Q: The target is a bacterial ABM domain-containing protein: MILVTGSAIARQDSIDEVRRLSLEHVQRSRAEPGCISHAVHVDCENPLKFVFIEQWADRAALLAHFAVPASRGFARALQALVSEPTTLEVYDAARMTGL

The starting binder is a nanobody, numbered sequentially along its chain: QVQLQESGGGSVQAGGSLRLSCVASGSNFSIIFMDWYRQAPGKQRELVAGIVGTTFTAYGDFVKGRFTISRDNAKNTVYLQMDSLKPEDTAVYYCAALVIDGRGLSEIYWGHGTQVTVSS

Folding the sequences together gives this model.
């Protein structure tokens, strides 16, 4: 299972657009093959910070997601709306069992 | 810091071929996806082709099988093979990439562009 975390810090004048684009992106992604979950959150301590938490069945599903034209368009649009570079971290992860 | 440099543009007669290259340089980075865009005078920039990894490709509708994008597994280089060129393919071609550095920071970088001119 692939765990992905990301963040985007919107400029003050872009917060509504970042929210709109982020919701469209995550909602579309949930229908993609191998998407286990994809959600966006606002940081309670920084209302300009959007945090993405994603789970993908495997590496191939994640790469296919990056290849979707709308996903590439979202990444490009977001770059113009943030006040600093976004973050993206990718982990090969396993759910622990027997806890 | 990452830099993208296009090469391989030039002038060719209609029906000819060109091979564009985009080289990403810098230290401690990974490329998530890399795209070719083009922009003709007075027109908006449009997607020509994109690649993720070595196998996930996408093409603009106008390509119609004439162009092929590829990536060297061992290099930060992406190629666009352009065959059966038409005068309407005349444009500046830009490379763009979503890059992650060693700190987890992600950003889209753009090259400076390479001119492709197709004469009838």
């Amino acid at each position: 299972m692939i765990l992905v975390t990301g963040s985007a810090i919107a400029r003050q004048d872009s917060i509504d657009e970042v929210r709109r684009l982020s919701l469209e992106h995550v909602q579309r992604s949930r229908a993609e093959p191998g998407c286990i979950s994809h959600a966006v959150h606002v940081d309670c301590e920084n209302p300009l910070k959007f945090v993405f938490i994603e789970q993908w069945a495997d590496r191939a599903a994640l790469l296919a997601h990056f290849a979707v034209p709308a996903s590439r368009g979202f990444a490009r649009a977001l770059q113009a709306l943030v006040s600093e570079p976004t973050t993206l971290e990718v982990y090969d992860a396993a759910r622990m069992t027997g806890l | 810091q990452v830099q993208l440099q296009e090469s391989g543009g030039g002038s060719v007669q209609a029906g000819g071929s060109l091979r564009l290259s985009c080289v990403a340089s810098g230290s401690n980075f990974s490329i998530i996806f890399m795209d070719w865009y083009r922009q003709a005078p007075g027109k908006q920039r449009e997607l020509v082709a994109g690649i993720v990894g070595t196998t996930f490709t996408a093409y603009g509708d106008f390509v119609k099988g004439r162009f092929t994008i590829s990536r060297d597994n061992a290099k930060n280089t992406v190629y666009l093979q352009m065959d059966s060129l038409k005068p309407e393919d005349t444009a500046v071609y830009y490379c763009a990439a979503l890059v992650i550095d060693g700190r987890g920071l992600s950003e889209i970088y753009w090259g400076h562009g390479t001119q492709v001119t197709v004469s009838s």

A: Every structure and outcome here is a computed prediction, with no binding measurements behind it.

Q: The binder's Val52, in CDR2, packs against the target's Leu63, Phe66 and Ala67. With Val52 to Leu, is predicted binding better, worse or the same?

A: Far worse, and the binder has no reliable placement. Leucine is also hydrophobic but reaches farther, which suggests little spare room against this helix. The starting design remains the reference, the best so far.

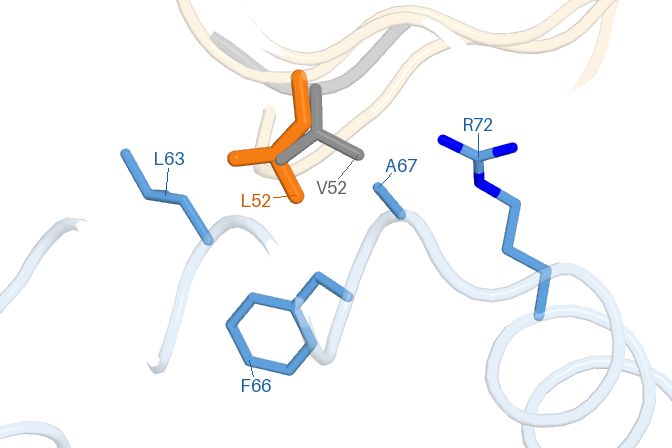
Val52 to Leu near the target's Leu63, Phe66, Ala67 and Arg72, with the old side chain gray, the new one orange and target residues blue. The close-ups each come from a single predicted structure, whose polar contacts are dashed; the text follows the consensus of the predictions, so the two can differ.

Q: Asp35 in CDR1 forms salt bridges with the target's Arg72 and Arg76. Would Asp35 to Glu help or hurt?

A: It is predicted to help. Glutamate keeps those salt bridges, and its extra methylene probably lets the charge reach the arginines more comfortably. This candidate becomes the reference.

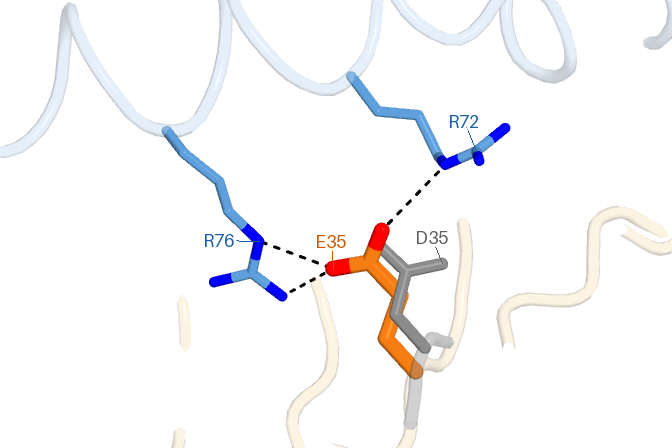
Asp35 to Glu beside the target's Arg72 and Arg76.

Q: Take Glu35 to Tyr, Phe56 to Leu, Ala96 to Phe and Ile108 to Gln together. Glu35 pairs with those arginines, and Phe56 in CDR2 lies on the target's Leu63, Ala64 and Ala67. In CDR3, Ala96 has no stable contact, while Ile108 rests on the target's Arg76 and Gln79. Does binding drop?

A: Yes, steeply in the prediction, with no dependable pose. Losing the acid and shrinking a hydrophobic contact could both matter, but no edit can be singled out.

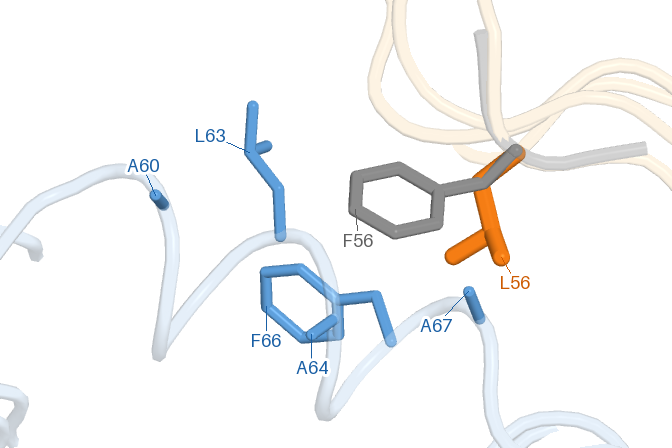
Phe56 to Leu, laid onto the reference's pose, near the target's Ala60, Leu63, Ala64, Phe66 and Ala67.

Q: What happens to affinity with Ile108 to Asp alone, where the binder rests on the target's Arg76 and Gln79?

A: Predicted affinity falls. Aspartate still touches both and adds a salt bridge to Arg76, which the binder's Phe33 now also contacts. The new charge pair may not repay the loss of hydrophobic surface and the cost of shedding water. The reference keeps isoleucine.

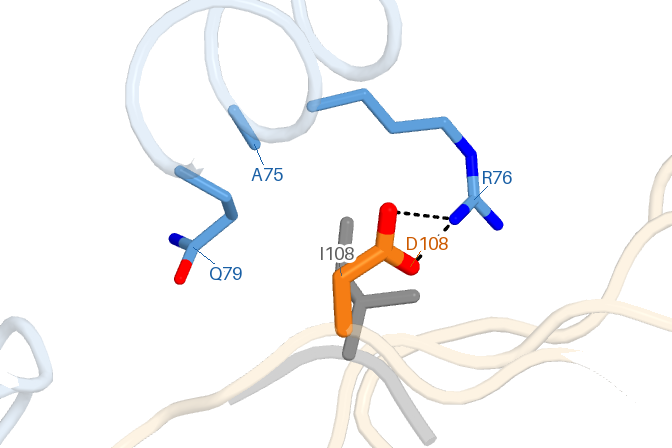
Ile108 to Asp by the target's Ala75, Arg76 and Gln79.

Q: Next come Phe33 to Gln, Glu35 to Asp, Leu105 to Asn and Ser106 to Thr. Phe33 in CDR1 lies on the target's Arg72 and Ala75, and Glu35 pairs with the arginines. In CDR3, Leu105 grazes the target's Pro85, Thr86 and Thr87, while Ser106 hydrogen-bonds to Thr86 through backbone and side chain. Does this do anything to binding?

A: Yes, it greatly weakens predicted binding, and no convincing pose emerges. Removing the aromatic ring while shortening the acid may undermine the hold on Arg72, though the edits cannot be separated.

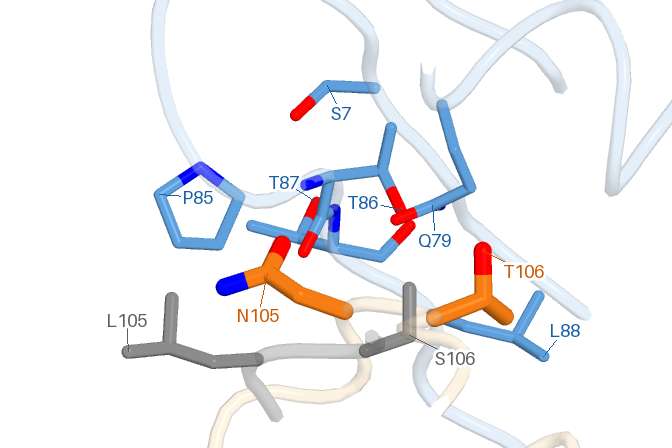
Ser106 to Thr and Leu105 to Asn, laid onto the reference's pose, near the target's Gln79 and Pro85 through Leu88.

Q: Rate Phe33 to Trp, Gly53 to Glu, Ala58 to Ser and Leu98 to Gln together. Phe33 lies on the target's Arg72 and Ala75. In CDR2, Gly53 has no lasting contact and Ala58 brushes Arg72, while Leu98 in CDR3 brushes Ala75.

A: Beneficial, most likely, by the prediction. Trp33 packs against the target's Arg72 and Arg76, Glu53 forms a salt bridge with Arg59 and leans on Leu63, and Ser58 hydrogen-bonds to Arg72. Gln98 still only skims Ala75. The binder's Ile108 gains contact with Ala75, while Ser106 loses its side-chain bonds to Thr86.

A broad ring, an acid and a hydroxyl all suit arginines, which may explain the gain, though the credit belongs to the set. It all carries into the new reference.

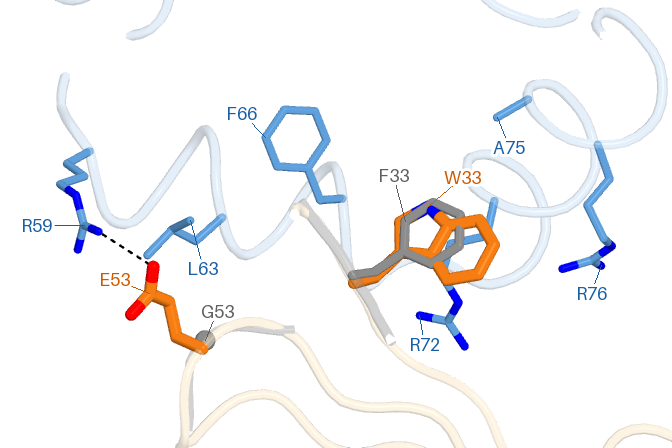
Phe33 to Trp and Gly53 to Glu among the target's Arg59, Leu63, Phe66, Arg72, Ala75 and Arg76.

Q: Ser106 now holds the target's Thr86 only backbone to backbone. Is Ser106 to Thr alone better, worse or the same?

A: Better, as modelled. The backbone bond stays, and a hydrogen bond to Thr86 through the side chain returns. Threonine's branching favors an extended backbone and may steady the hydroxyl. This becomes the reference.

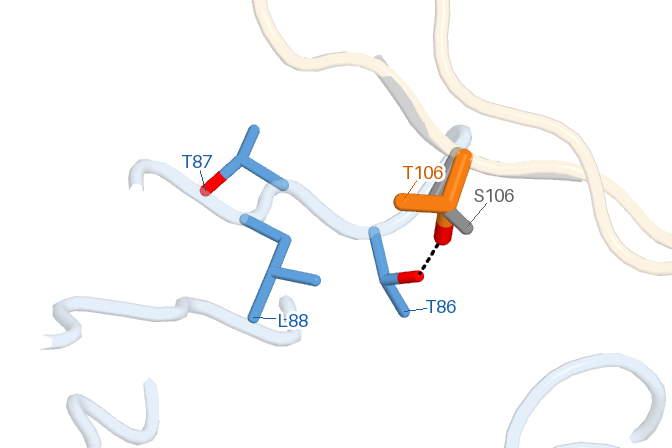
Ser106 to Thr alongside the target's Thr86, Thr87 and Leu88.

Q: Ile108 lies against the target's Ala75, Arg76 and Gln79, with its backbone hydrogen-bonded to Gln79. Would Ile108 to Tyr help or hurt?

A: Neither, really, in the prediction. Tyrosine packs on Arg76 and Gln79 but gives up Ala75 and the backbone bond. The binder's Glu35 loses its salt bridge to Arg76, while Trp33 gains the target's Phe66 and Ala75, and Thr106 bonds additionally to the backbone of Thr86. These shifts appear to cancel, and the reference stands.

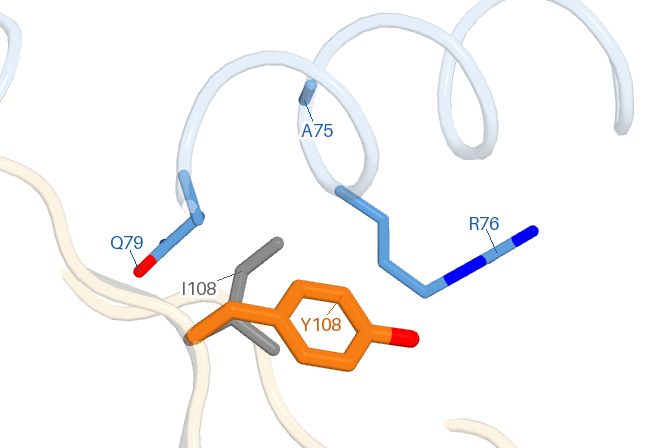
Ile108 to Tyr against the target's Ala75, Arg76 and Gln79.

Q: Judge Glu35 to Trp, Phe56 to Leu, Leu105 to Thr and Ile108 to Phe. Glu35 holds the target's Arg72 and Arg76, Phe56 covers Leu63, Ala64 and Ala67, Leu105 grazes Pro85 through Thr87, and Ile108 meets Ala75, Arg76 and Gln79. Does binding drop?

A: Yes, predicted binding drops sharply, leaving the pose uncertain. A bulky neutral ring in place of the acid is a plausible cause, but the other edits may contribute.

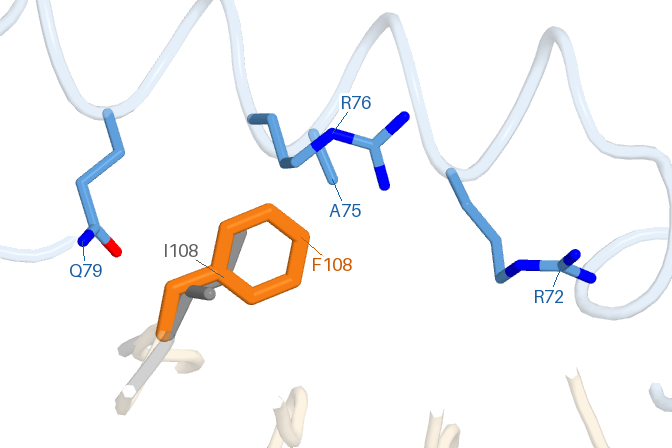
Ile108 to Phe, laid onto the reference's pose, near the target's Arg72, Ala75, Arg76 and Gln79.

Q: Thr106 bonds to the target's Thr86 through backbone and side chain. What happens to affinity with Thr106 to Lys?

A: Computed affinity falls. Lysine keeps the backbone bond and lies along the target's Thr86 and Leu88, but the side-chain hydrogen bond goes. A flexible chain seems a poor substitute for a short, well-placed hydroxyl, so threonine stays.

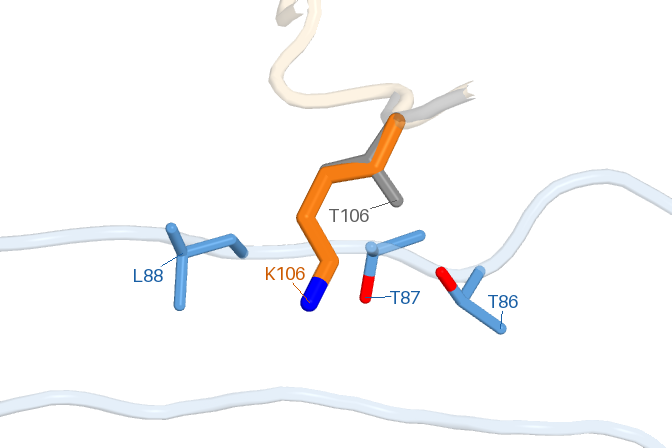
Thr106 to Lys beside the target's Thr86, Thr87 and Leu88.

Q: Consider Trp33 to Tyr, Gly50 to Gln, Glu53 to Asp and Ile100 to Leu. Trp33 packs on the target's Arg72, which Gly50 in CDR2 scarcely reaches. Glu53 meets the target's Arg59 and Leu63, and Ile100 in CDR3 touches its Leu88. Does binding change?

A: Yes, it is predicted to weaken greatly. Tyr33, Asp53 and Leu100 keep their predecessors' partners, Gln50 packs and hydrogen-bonds with Arg72, and the binder's Thr106 gains Leu88. However, Ser58 loses its bond to Arg72, and Glu35 its packing there. Glutamine may crowd that site, but the contacts do not clearly explain so large a loss.

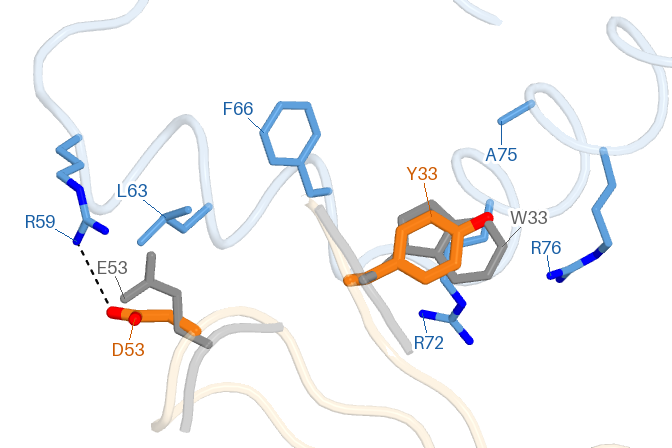
Trp33 to Tyr and Glu53 to Asp among the target's Arg59, Leu63, Phe66, Arg72, Ala75 and Arg76.

Q: Gly104 in CDR3 pairs backbone to backbone with Leu88, on a target strand. How does Gly104 to Arg rate?

A: Most likely very harmful to predicted binding. The backbone bond survives and arginine packs against the target's Glu89, so the contacts do not account for it. The loop may need a backbone shape that glycine adopts more easily. The reference is unchanged.

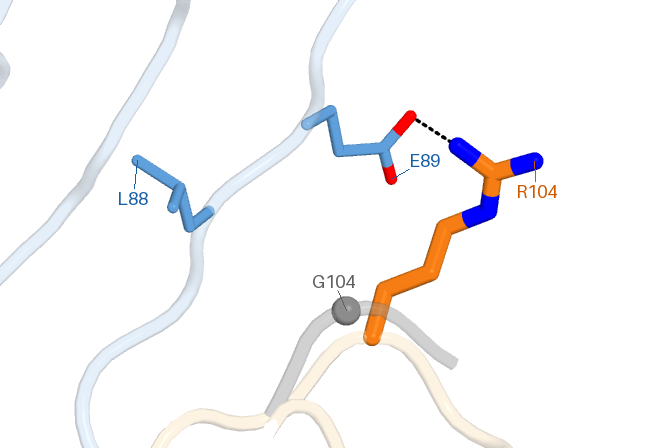
Gly104 to Arg by the target's Leu88 and Glu89.

Q: Now take Val52 to Ile, Gly104 to Ser, Leu105 to Ile and Ile108 to Leu. Val52 sits on the target's Leu63, Phe66 and Ala67, Gly104 bonds to Leu88, Leu105 skims Pro85 through Thr87, and Ile108 meets Ala75, Arg76 and Gln79. Better, worse or the same?

A: Far worse in the prediction, with no trustworthy placement. The edits look mild, but they enlarge both Val52 and Gly104, where larger residues already fare badly alone. Either could be responsible, as could the combination.

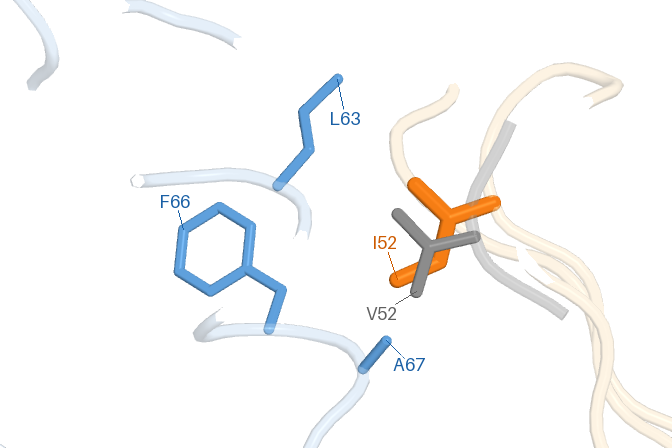
Val52 to Ile near the target's Leu63, Phe66 and Ala67.

Q: Leu105 only brushes the target's Pro85, Thr86 and Thr87. Would Leu105 to Gln help or hurt?

A: Neither, really: predicted binding is about the same. Glutamine packs on Pro85, but this side chain probably lies too far toward the rim to matter much. The reference keeps leucine.

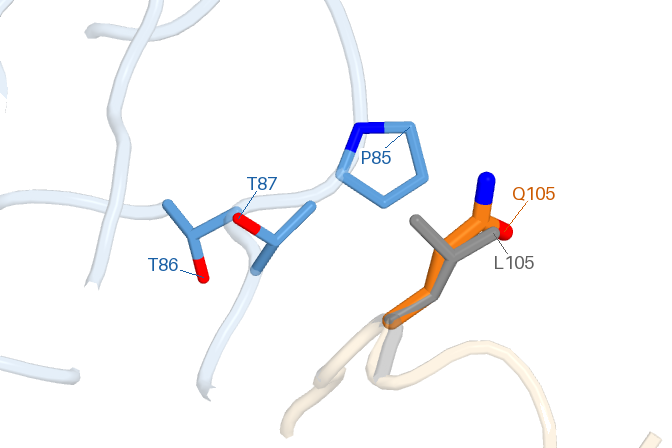
Leu105 to Gln beside the target's Pro85, Thr86 and Thr87.

Q: Glu35 packs on the target's Arg72 and forms salt bridges with it and Arg76. With Glu35 to Phe alone, does binding drop?

A: Yes, drastically as computed, and the binder finds no settled pose. Phenylalanine cannot balance the arginines' charge and may crowd them. This fits the losses in the candidates carrying tyrosine or tryptophan here.

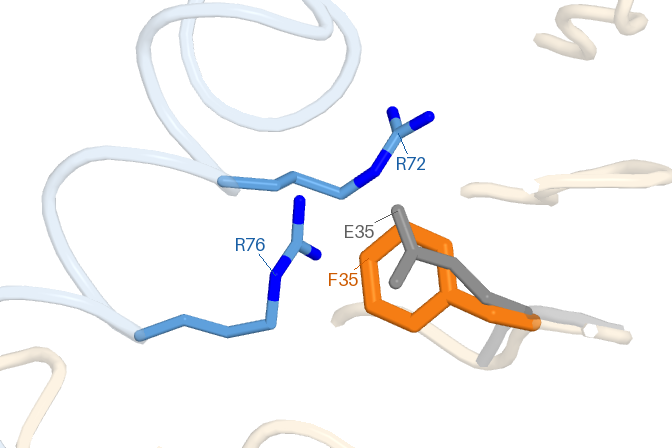
Glu35 to Phe, laid onto the reference's pose, by the target's Arg72 and Arg76.

Q: Ser58 hydrogen-bonds to the target's Arg72. What happens to affinity with Ser58 to Ile?

A: Predicted affinity falls a long way. Isoleucine loses that bond and packs on the target's Pro69 instead, while the binder's Thr106 picks up Leu88. Since alanine serves here in earlier references, added bulk may matter as well as the missing hydroxyl.

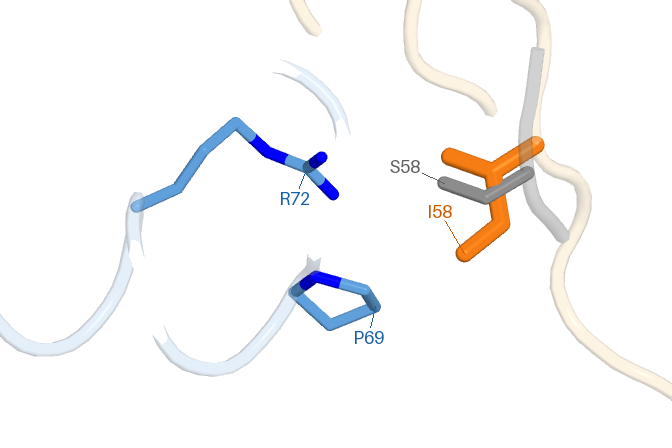
Ser58 to Ile near the target's Pro69 and Arg72.

Q: Which design is best overall?

A: The reference completed by Ser106 to Thr, which also carries Phe33 to Trp, Asp35 to Glu, Gly53 to Glu, Ala58 to Ser and Leu98 to Gln. It is predicted to bind far better than the start, with a confidently modelled interface.

Its sequence is: QVQLQESGGGSVQAGGSLRLSCVASGSNFSIIWMEWYRQAPGKQRELVAGIVETTFTSYGDFVKGRFTISRDNAKNTVYLQMDSLKPEDTAVYYCAAQVIDGRGLTEIYWGHGTQVTVSS

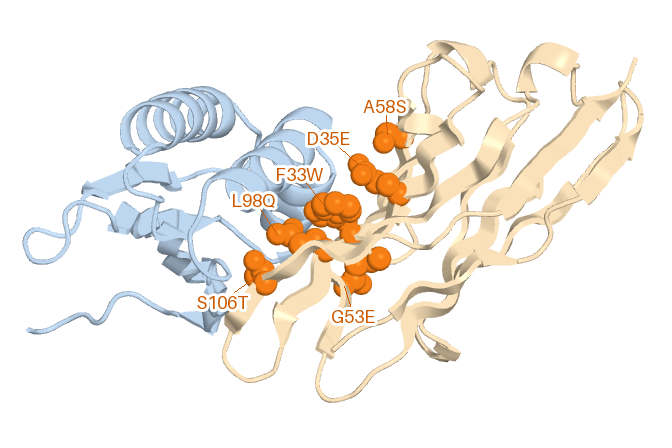
The whole final complex, with the target pale blue, the binder pale orange and side chains that differ from the start as orange spheres.

Q: What does this target want from a binder?

A: Around the target's Arg72 and Arg76, the predictions favor glutamate at binder position 35, supported by Trp33, a small hydroxyl at 58 and the framework's Tyr37, which hydrogen-bonds to Arg76. Glu53 adds a partner for the target's Arg59, though its benefit, like that of Trp33, appears only in combination.

On the target's helical patch of Leu63, Phe66 and Ala67, they favor compact Val52, flanked by the hydrophobic Ile32 and Phe56. In CDR3, they favor Gly104 and Thr106 pairing with the backbone of the target's Leu88 and Thr86, with Ile100 on Leu88. Position 108 suits isoleucine or tyrosine against Arg76 and Gln79, and 105 tolerates glutamine.

They disfavor aromatics at 35, extra bulk at 52, 58 or 104, lysine at 106 and aspartate at 108, even where the replacement makes a new contact.